The target was the ferric uptake regulator from Actinomycetes, possibly a single domain of it.

Target sequence: MASQWGAAQLREWLLAALDDTDGTLTTAELRDYVQRRANRAGKDTVIESVYRNLTMLERRGDVARRPGPGRDAHWAAATPRSARDRTA

Starting nanobody, numbered sequentially along the chain: QVQLVESGGGVVQPGRSLRLSCAASGFTGTVREIGWYRQAPGKQRELVASILLIIERINYADSVKGRFTISRDNSKNTMYLQMNSLKPEDTAVYYCATKVKDGGEKYLYWGQGTQVTVSS

Predicted complex (target, then binder):
């Protein structure tokens, strides 16, 4: 079990990536991100469909599809968190 | 304490180049995005260039594409903005900015700004 992906883990990583971003990420960008994160964690190649899991998150209201250039879908967190402004 | 220190601004003629630097220190948490913003008199601050670190994606404002280049040197915690083919409309105060996630909270840190003036 230590090297395998679960869909719940994949969805958590997708949400974290979108929360870390103030704009959108494409399906391909999210796929690349979760694969790199899996590699750092010593896990096998991502086998779950990133697109399917994004559509599941969209149906739940956790992410939203946004307009964007190209053929790939663009995704954002449905409820983005605002950054606190600081002067260094 | 967090510090962002810009340098490299000045007054130049149109068509000339400038290189801005931003030295960063004192961060806790995870740096998510780094970038340059600018504010011209009477206008809102606007994004010029950024690097989204989680996927290393670089974004440029349409008005600077092909003329400006953002880069960074991780060994010195420094980012740069190379500004070529400068135009009078590039005149603004340029700010270094860093987006950080720390303790579950998001922060946007700003430097003090450096003036760039492009005049004939």
């Amino acid at each position: 079990m230590a090297s395998q992906w679960g869909a719940a883990q994949l969805r958590e990583w997708l949400l974290a990536a979108l929360d870390d971003t103030d704009g959108t990420l494409t399906t391909a960008e999210l796929r690349d991100y979760v694969q790199r994160r899996a590699n750092r964690a010593g896990k096998d190649t991502v086998i779950e469909s990133v697109y399917r899991n994004l559509t599941m998150l969209e149906r739940r209201g956790d992410v939203a599809r946004r307009p964007g250039p190209g053929r790939d879908a663009h995704w954002a967190a449905a409820t983005p968190r605002s950054a606190r402004d600081r002067t260094a | 304490q967090v510090q962002l220190v810009e340098s490299g601004g000045g007054v130049v003629q149109p068509g000339r180049s400038l290189r801005l630097s931003c030295a960063a220190s004192g961060f806790t948490g995870t740096v998510r995005e780094i970038g340059w913003y600018r504010q011209a008199p009477g206008k809102q601050r606007e994004l010029v260039a950024s690097i989204l670190l989680i996927i290393e994606r670089i974004n440029y404002a349409d008005s600077v594409k092909g003329r400006f280049t953002i880069s960074r040197d991780n060994s010195k915690n420094t980012m740069y903005l190379q500004m070529n083919s400068l135009k009078p409309e590039d005149t603004a105060v340029y700010y270094c900015a860093t987006k950080v996630k720390d303790g579950g909270e998001k922060y946007l840190y700003w430097g003090q700004g450096t003036q760039v003036t492009v005049s004939s």

All structures and binding outcomes here were predicted by computation, and none was measured.

The first variant, L108->T in CDR3, was expected to bind the target far more tightly than the starting design. Both residues made backbone hydrogen bonds with target R84 and R86. Binder W110 gained packing on target D85, while binder E105 lost its salt bridge to target R84. Threonine favors an extended backbone, which may have suited this strand pairing. The variant became the template, the best design so far and the base for further swaps.

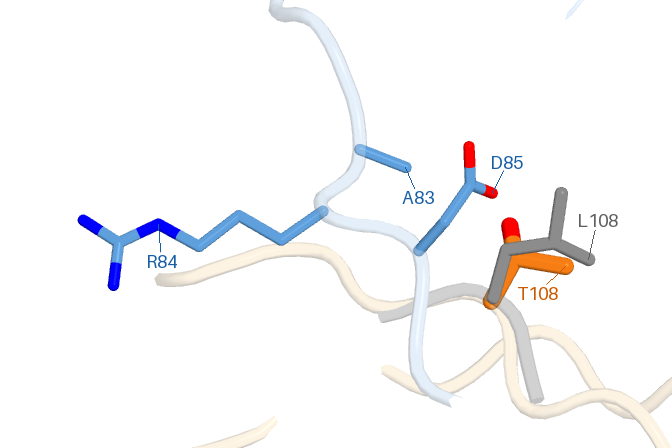
L108->T beside target A83, R84 and D85, with the old side chain gray, the new one orange and target residues blue. Only one of the repeated predictions is pictured each time, with dashes for its possible hydrogen bonds; the text follows the consensus of the predictions, so the two can differ.

With T108->E, predicted binding was far looser than the template's. The backbone bonds to target R84 and R86 disappeared, and the glutamate sat near the like charge of target D22. Repulsion plausibly disturbed the pairing, and binder L4, I54 and K99 also lost packing contacts. T108 stayed.

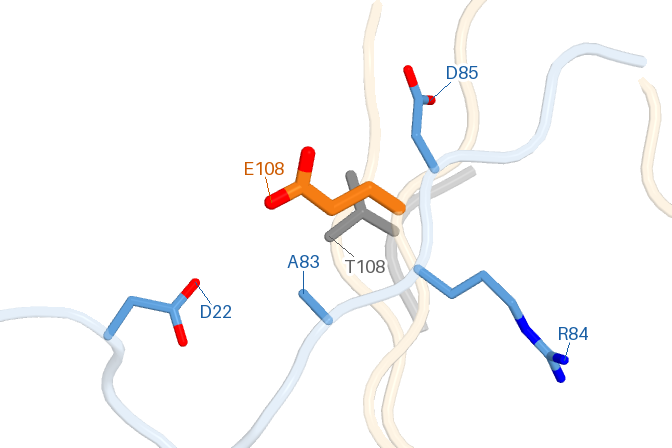
T108->E with target D22, A83, R84 and D85.

The R32->I swap in CDR1 hurt predicted binding and was dropped. Arginine had packed against target D20, hydrogen-bonded to its backbone and formed a salt bridge with target D22. Isoleucine kept only the packing, suggesting that this acidic stretch called for a polar partner.

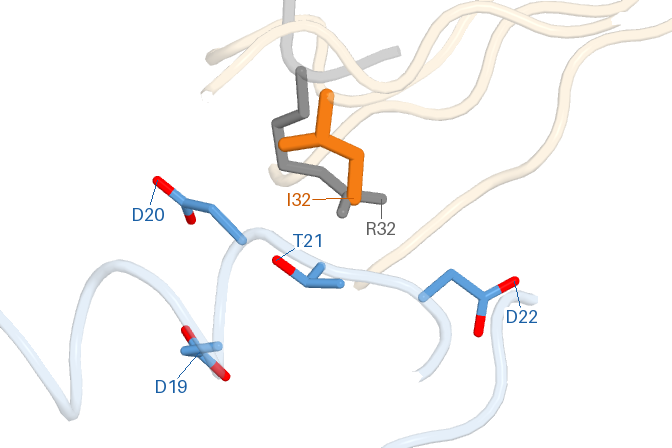
R32->I with target D19, D20, T21 and D22.

Next came I54->P in CDR2, and predicted affinity worsened sharply. Isoleucine had rested against target A17, D20 and Y33, whereas the proline variant could not be placed reliably on the target. Proline's constrained backbone may have distorted the loop. The template kept I54.

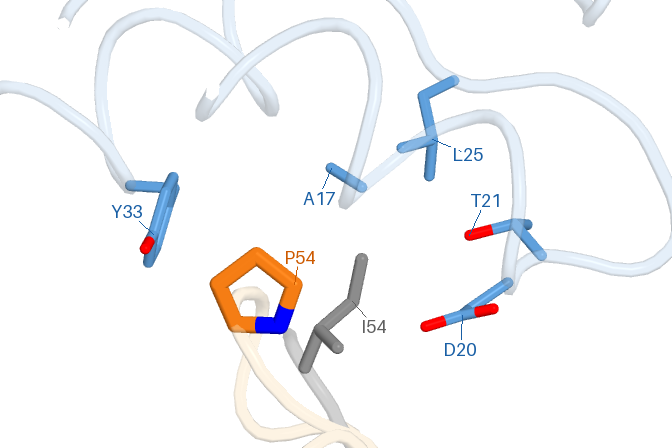
I54->P among target A17, D20, T21, L25 and Y33.

The binder was then modified by K99->L in CDR3, and its computed affinity held about steady. Lysine's packing and salt bridge with target D22 gave way to leucine packing on target T21. Binder E33 gained a hydrogen bond to that threonine and binder E105 regained its bridge to target R84, while binder K106 lost one to target D22. Gains and losses apparently balanced, and K99 was retained.

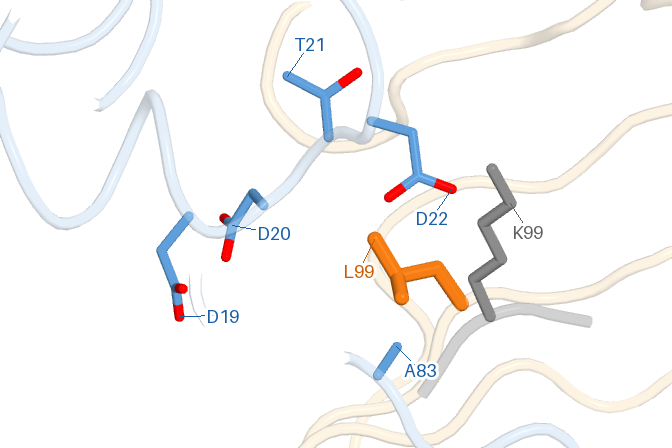
K99->L near target D19, D20, T21, D22 and A83.

The K101->F variant was expected to bind far more weakly than the template. This CDR3 lysine had formed salt bridges with target D19 and D20, despite the nearby positive charge of target R81. Phenylalanine yielded no dependable model of the complex, perhaps because an uncharged ring could not pair with the aspartates. The swap was discarded.

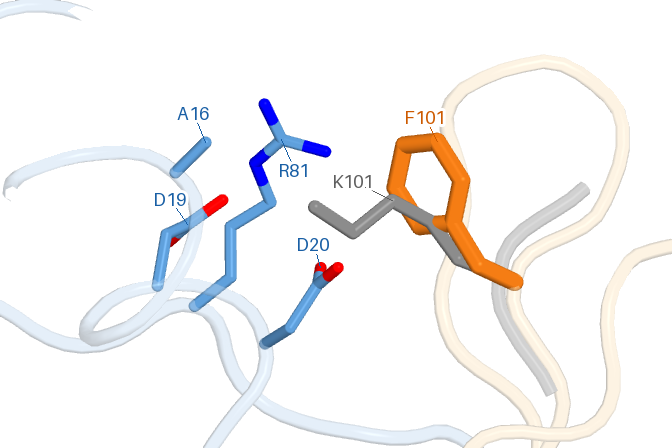
K101->F with target A16, D19, D20 and R81.

As for I55->H in CDR2, modelled binding was much looser. Isoleucine had lain against target L25 and E29, and with histidine the binding arrangement became uncertain. A polar ring may have fitted poorly where an aliphatic side chain had sat. I55 remained.

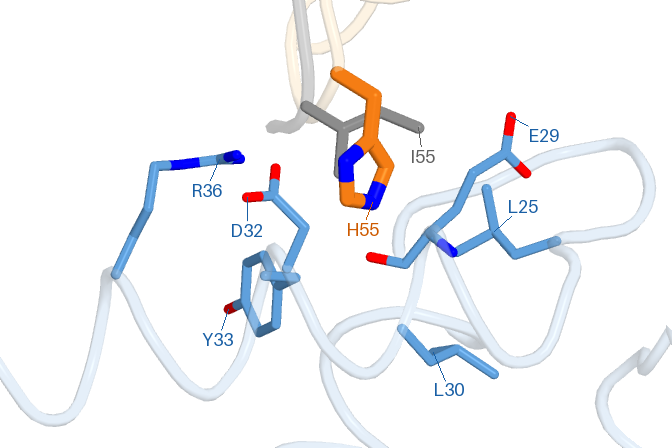
I55->H among target L25, E29, Y33 and R36.

The Y109->E swap in CDR3 badly hurt predicted binding. Tyrosine had packed against target R86, but glutamate found no lasting contact, although its charge was opposite to the arginine's. Binder L4 also lost touch with target A88. The ring's broad surface probably mattered more than charge pairing here, and Y109 was kept.

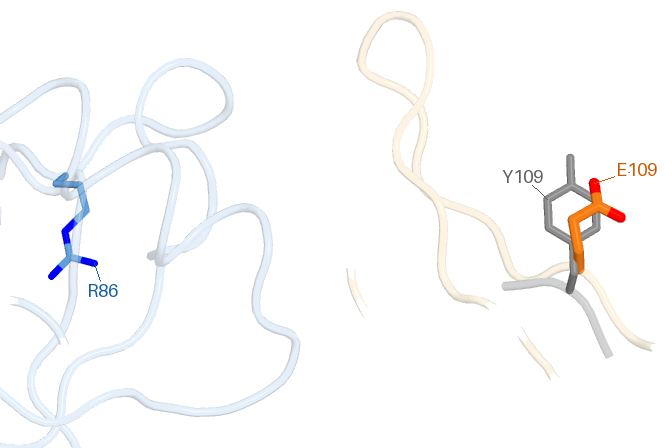
Y109->E beside target R86.

K99->E followed, and computed affinity worsened greatly. Lysine had paired with target D22, and the glutamate variant had no reliable bound structure. Since leucine had been tolerated, the likelier cause was a negative charge facing that aspartate, rather than loss of the salt bridge alone. The template was unchanged.

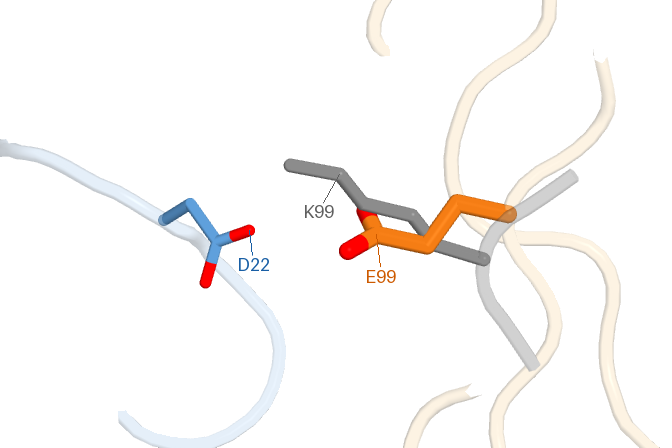
K99->E beside target D22.

With CDR3 altered by Y107->W, predicted affinity stayed roughly level. Tryptophan lay against target R84 and R86 as tyrosine had, and binder Y109 added a contact with target A88. Either large ring seemed able to cover the arginines. With no clear gain, the template kept Y107.

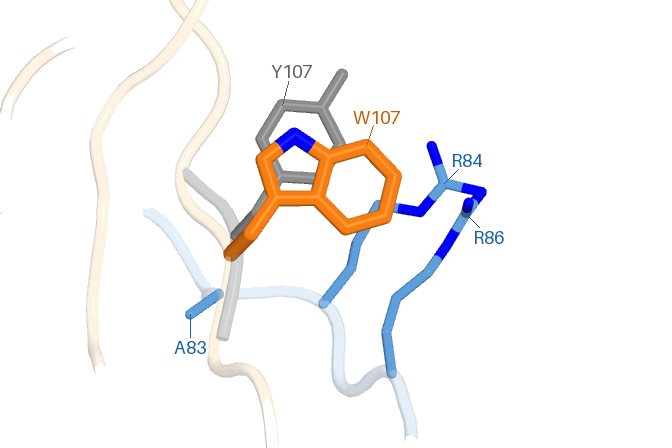
Y107->W with target A83, R84 and R86.

The I54->T variant was expected to bind about as tightly as the template. Threonine still touched target Y33 but no longer reached A17 or D20, and binder L52 and I55 lost packing on target T21 and L25, respectively. Those contacts appeared dispensable, which supported a backbone explanation for the proline result. The swap was not carried forward.

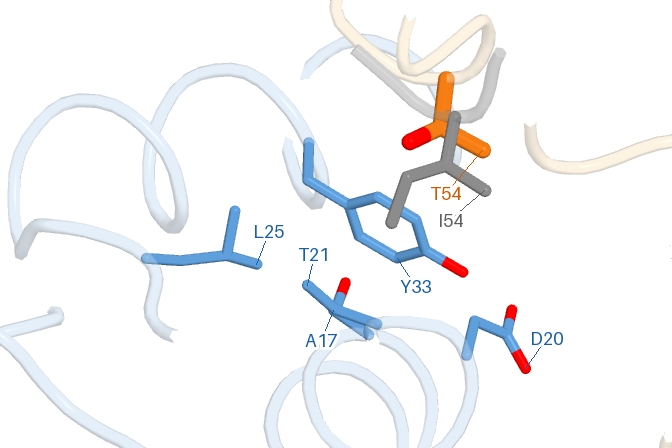
I54->T among target A17, D20, T21, L25 and Y33.

For Y107->H, the prediction was far looser binding. Histidine did not maintain the packing on target R84 and R86, and binder L4, I54 and R57 lost contacts too. Its smaller, more polar ring probably offered the arginines less surface than tyrosine or tryptophan did. Y107 stayed.

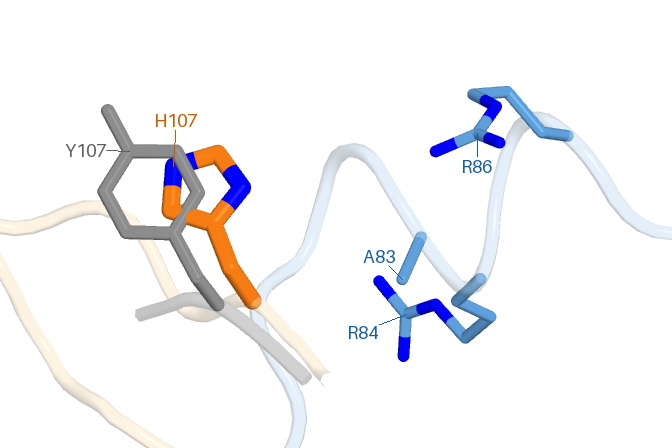
Y107->H with target A83, R84 and R86.

The E56->D swap in CDR2 helped predicted binding. Glutamate had made no persistent contact, whereas aspartate formed a salt bridge with target R36. The backbone of binder I55 also gained a hydrogen bond to that arginine, though I55 stopped touching target L25. The shorter side chain presumably held the same charge in a more useful place. This variant became the template.

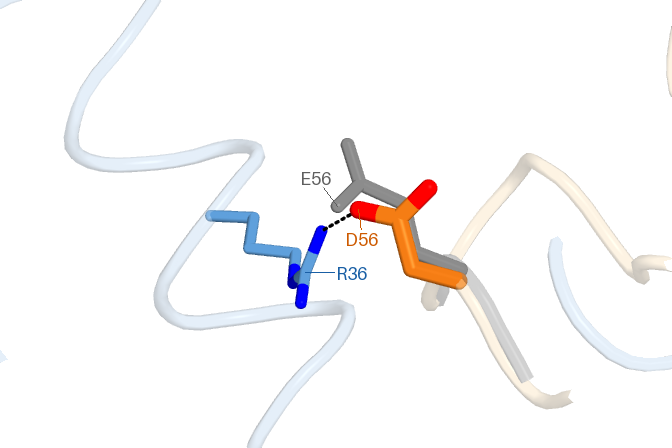
E56->D beside target R36.

T108->K was tried on the new template, and modelled affinity fell steeply. The backbone bonds to target R84 and R86 survived, and only the packing of binder I54 on target D20 was lost, so the contacts did not explain so large a drop. A long, charged side chain may have suited this strand poorly. T108 was retained.

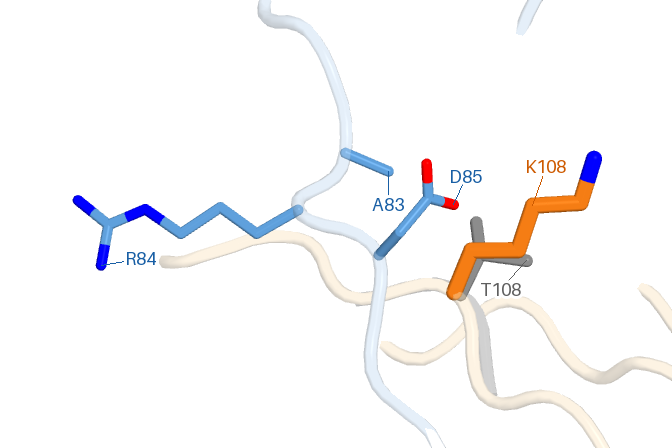
T108->K with target A83, R84 and D85.

The binder was next modified by R32->H, and its predicted affinity rose. In this template, arginine had packed on target D20 and formed a salt bridge with it. Histidine kept the packing and hydrogen-bonded to that residue's backbone instead. Together with the isoleucine result, this suggested that a polar contact mattered and that a compact ring supplied it better than a flexible chain. H32 entered the template.

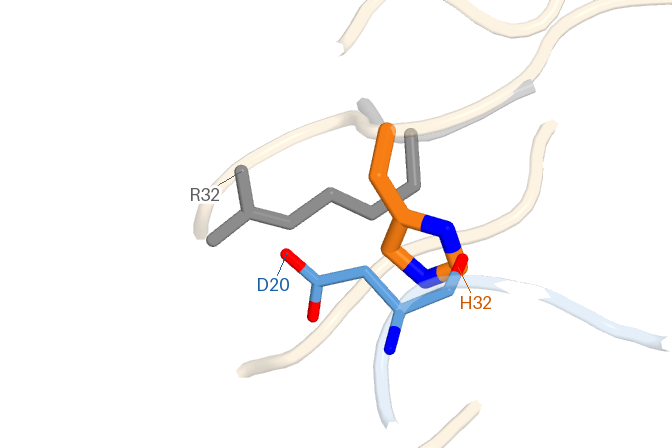
R32->H beside target D20.

The Y109->R variant was expected to bind far more weakly than the template. Tyrosine had rested on target R86, and no trustworthy complex emerged with arginine in its place. Like charges may have repelled, but glutamate had also fared poorly, so loss of the ring was the more plausible shared cause. The swap was dropped.

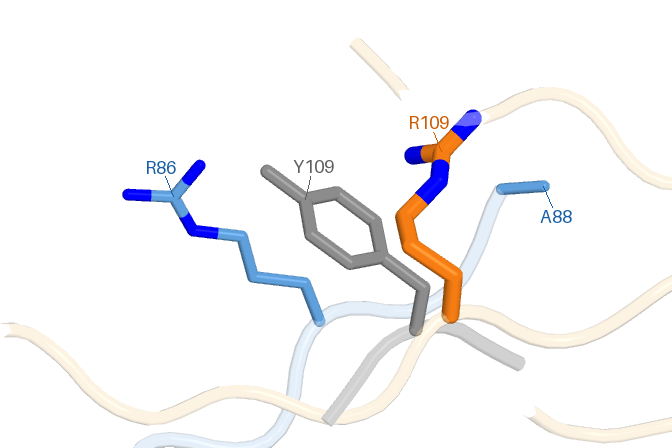
Y109->R with target R86 and A88.

K101->V came next, and predicted affinity worsened greatly. Valine touched target D20 but could not replace the salt bridges to target D19 and D20. Binder H32 and I55 also lost their hydrogen bonds to target D20 and R36, respectively. As with phenylalanine, the missing positive charge was the likely cause, and K101 stayed.

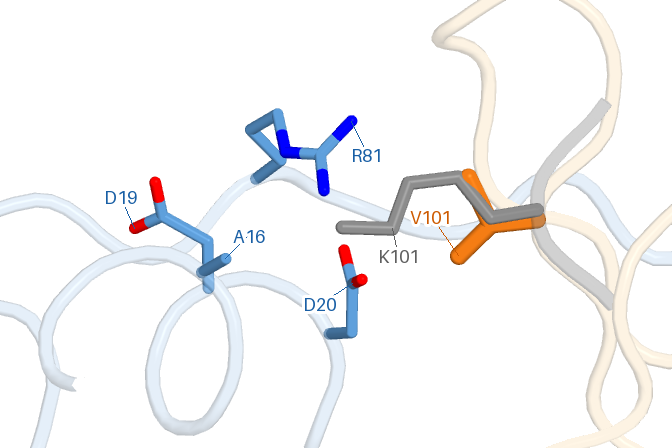
K101->V with target A16, D19, D20 and R81.

The best design overall was R32->H/E56->D/L108->T. It had a confidently modelled interface and was predicted to bind far more tightly than the start.

Final sequence: QVQLVESGGGVVQPGRSLRLSCAASGFTGTVHEIGWYRQAPGKQRELVASILLIIDRINYADSVKGRFTISRDNSKNTMYLQMNSLKPEDTAVYYCATKVKDGGEKYTYWGQGTQVTVSS

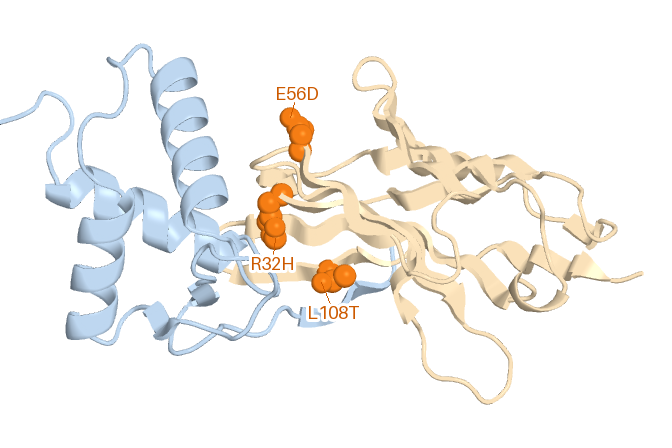
The whole final complex, with the target pale blue, the binder pale orange and side chains that differ from the start as orange spheres.

The predictions favored a binder that paired its backbone with target R84, R86 and A88 through positions 108 and 110. Threonine did best at 108, far ahead of leucine, glutamate or lysine. On either side, large aromatic rings covered the target's arginines: tyrosine or tryptophan at 107, and tyrosine at 109. Histidine at 107 and either charge at 109 were disfavored.

At the target's acidic D19, D20 and D22, the predictions favored lysine at binder position 101 over hydrophobic residues, and a hydrogen-bonding side chain at 32, with histidine ahead of arginine and isoleucine behind both. Binder position 99 accepted lysine or leucine but not glutamate. Binder K106 also engaged this patch, though it was never varied.

Against target E29, Y33 and R36, the favored CDR2 had isoleucine or threonine at 54, isoleucine at 55 and the short acid aspartate at 56, with the unvaried binder R57 bridging to target E29. Proline at 54 and histidine at 55 were the swaps to avoid in this loop.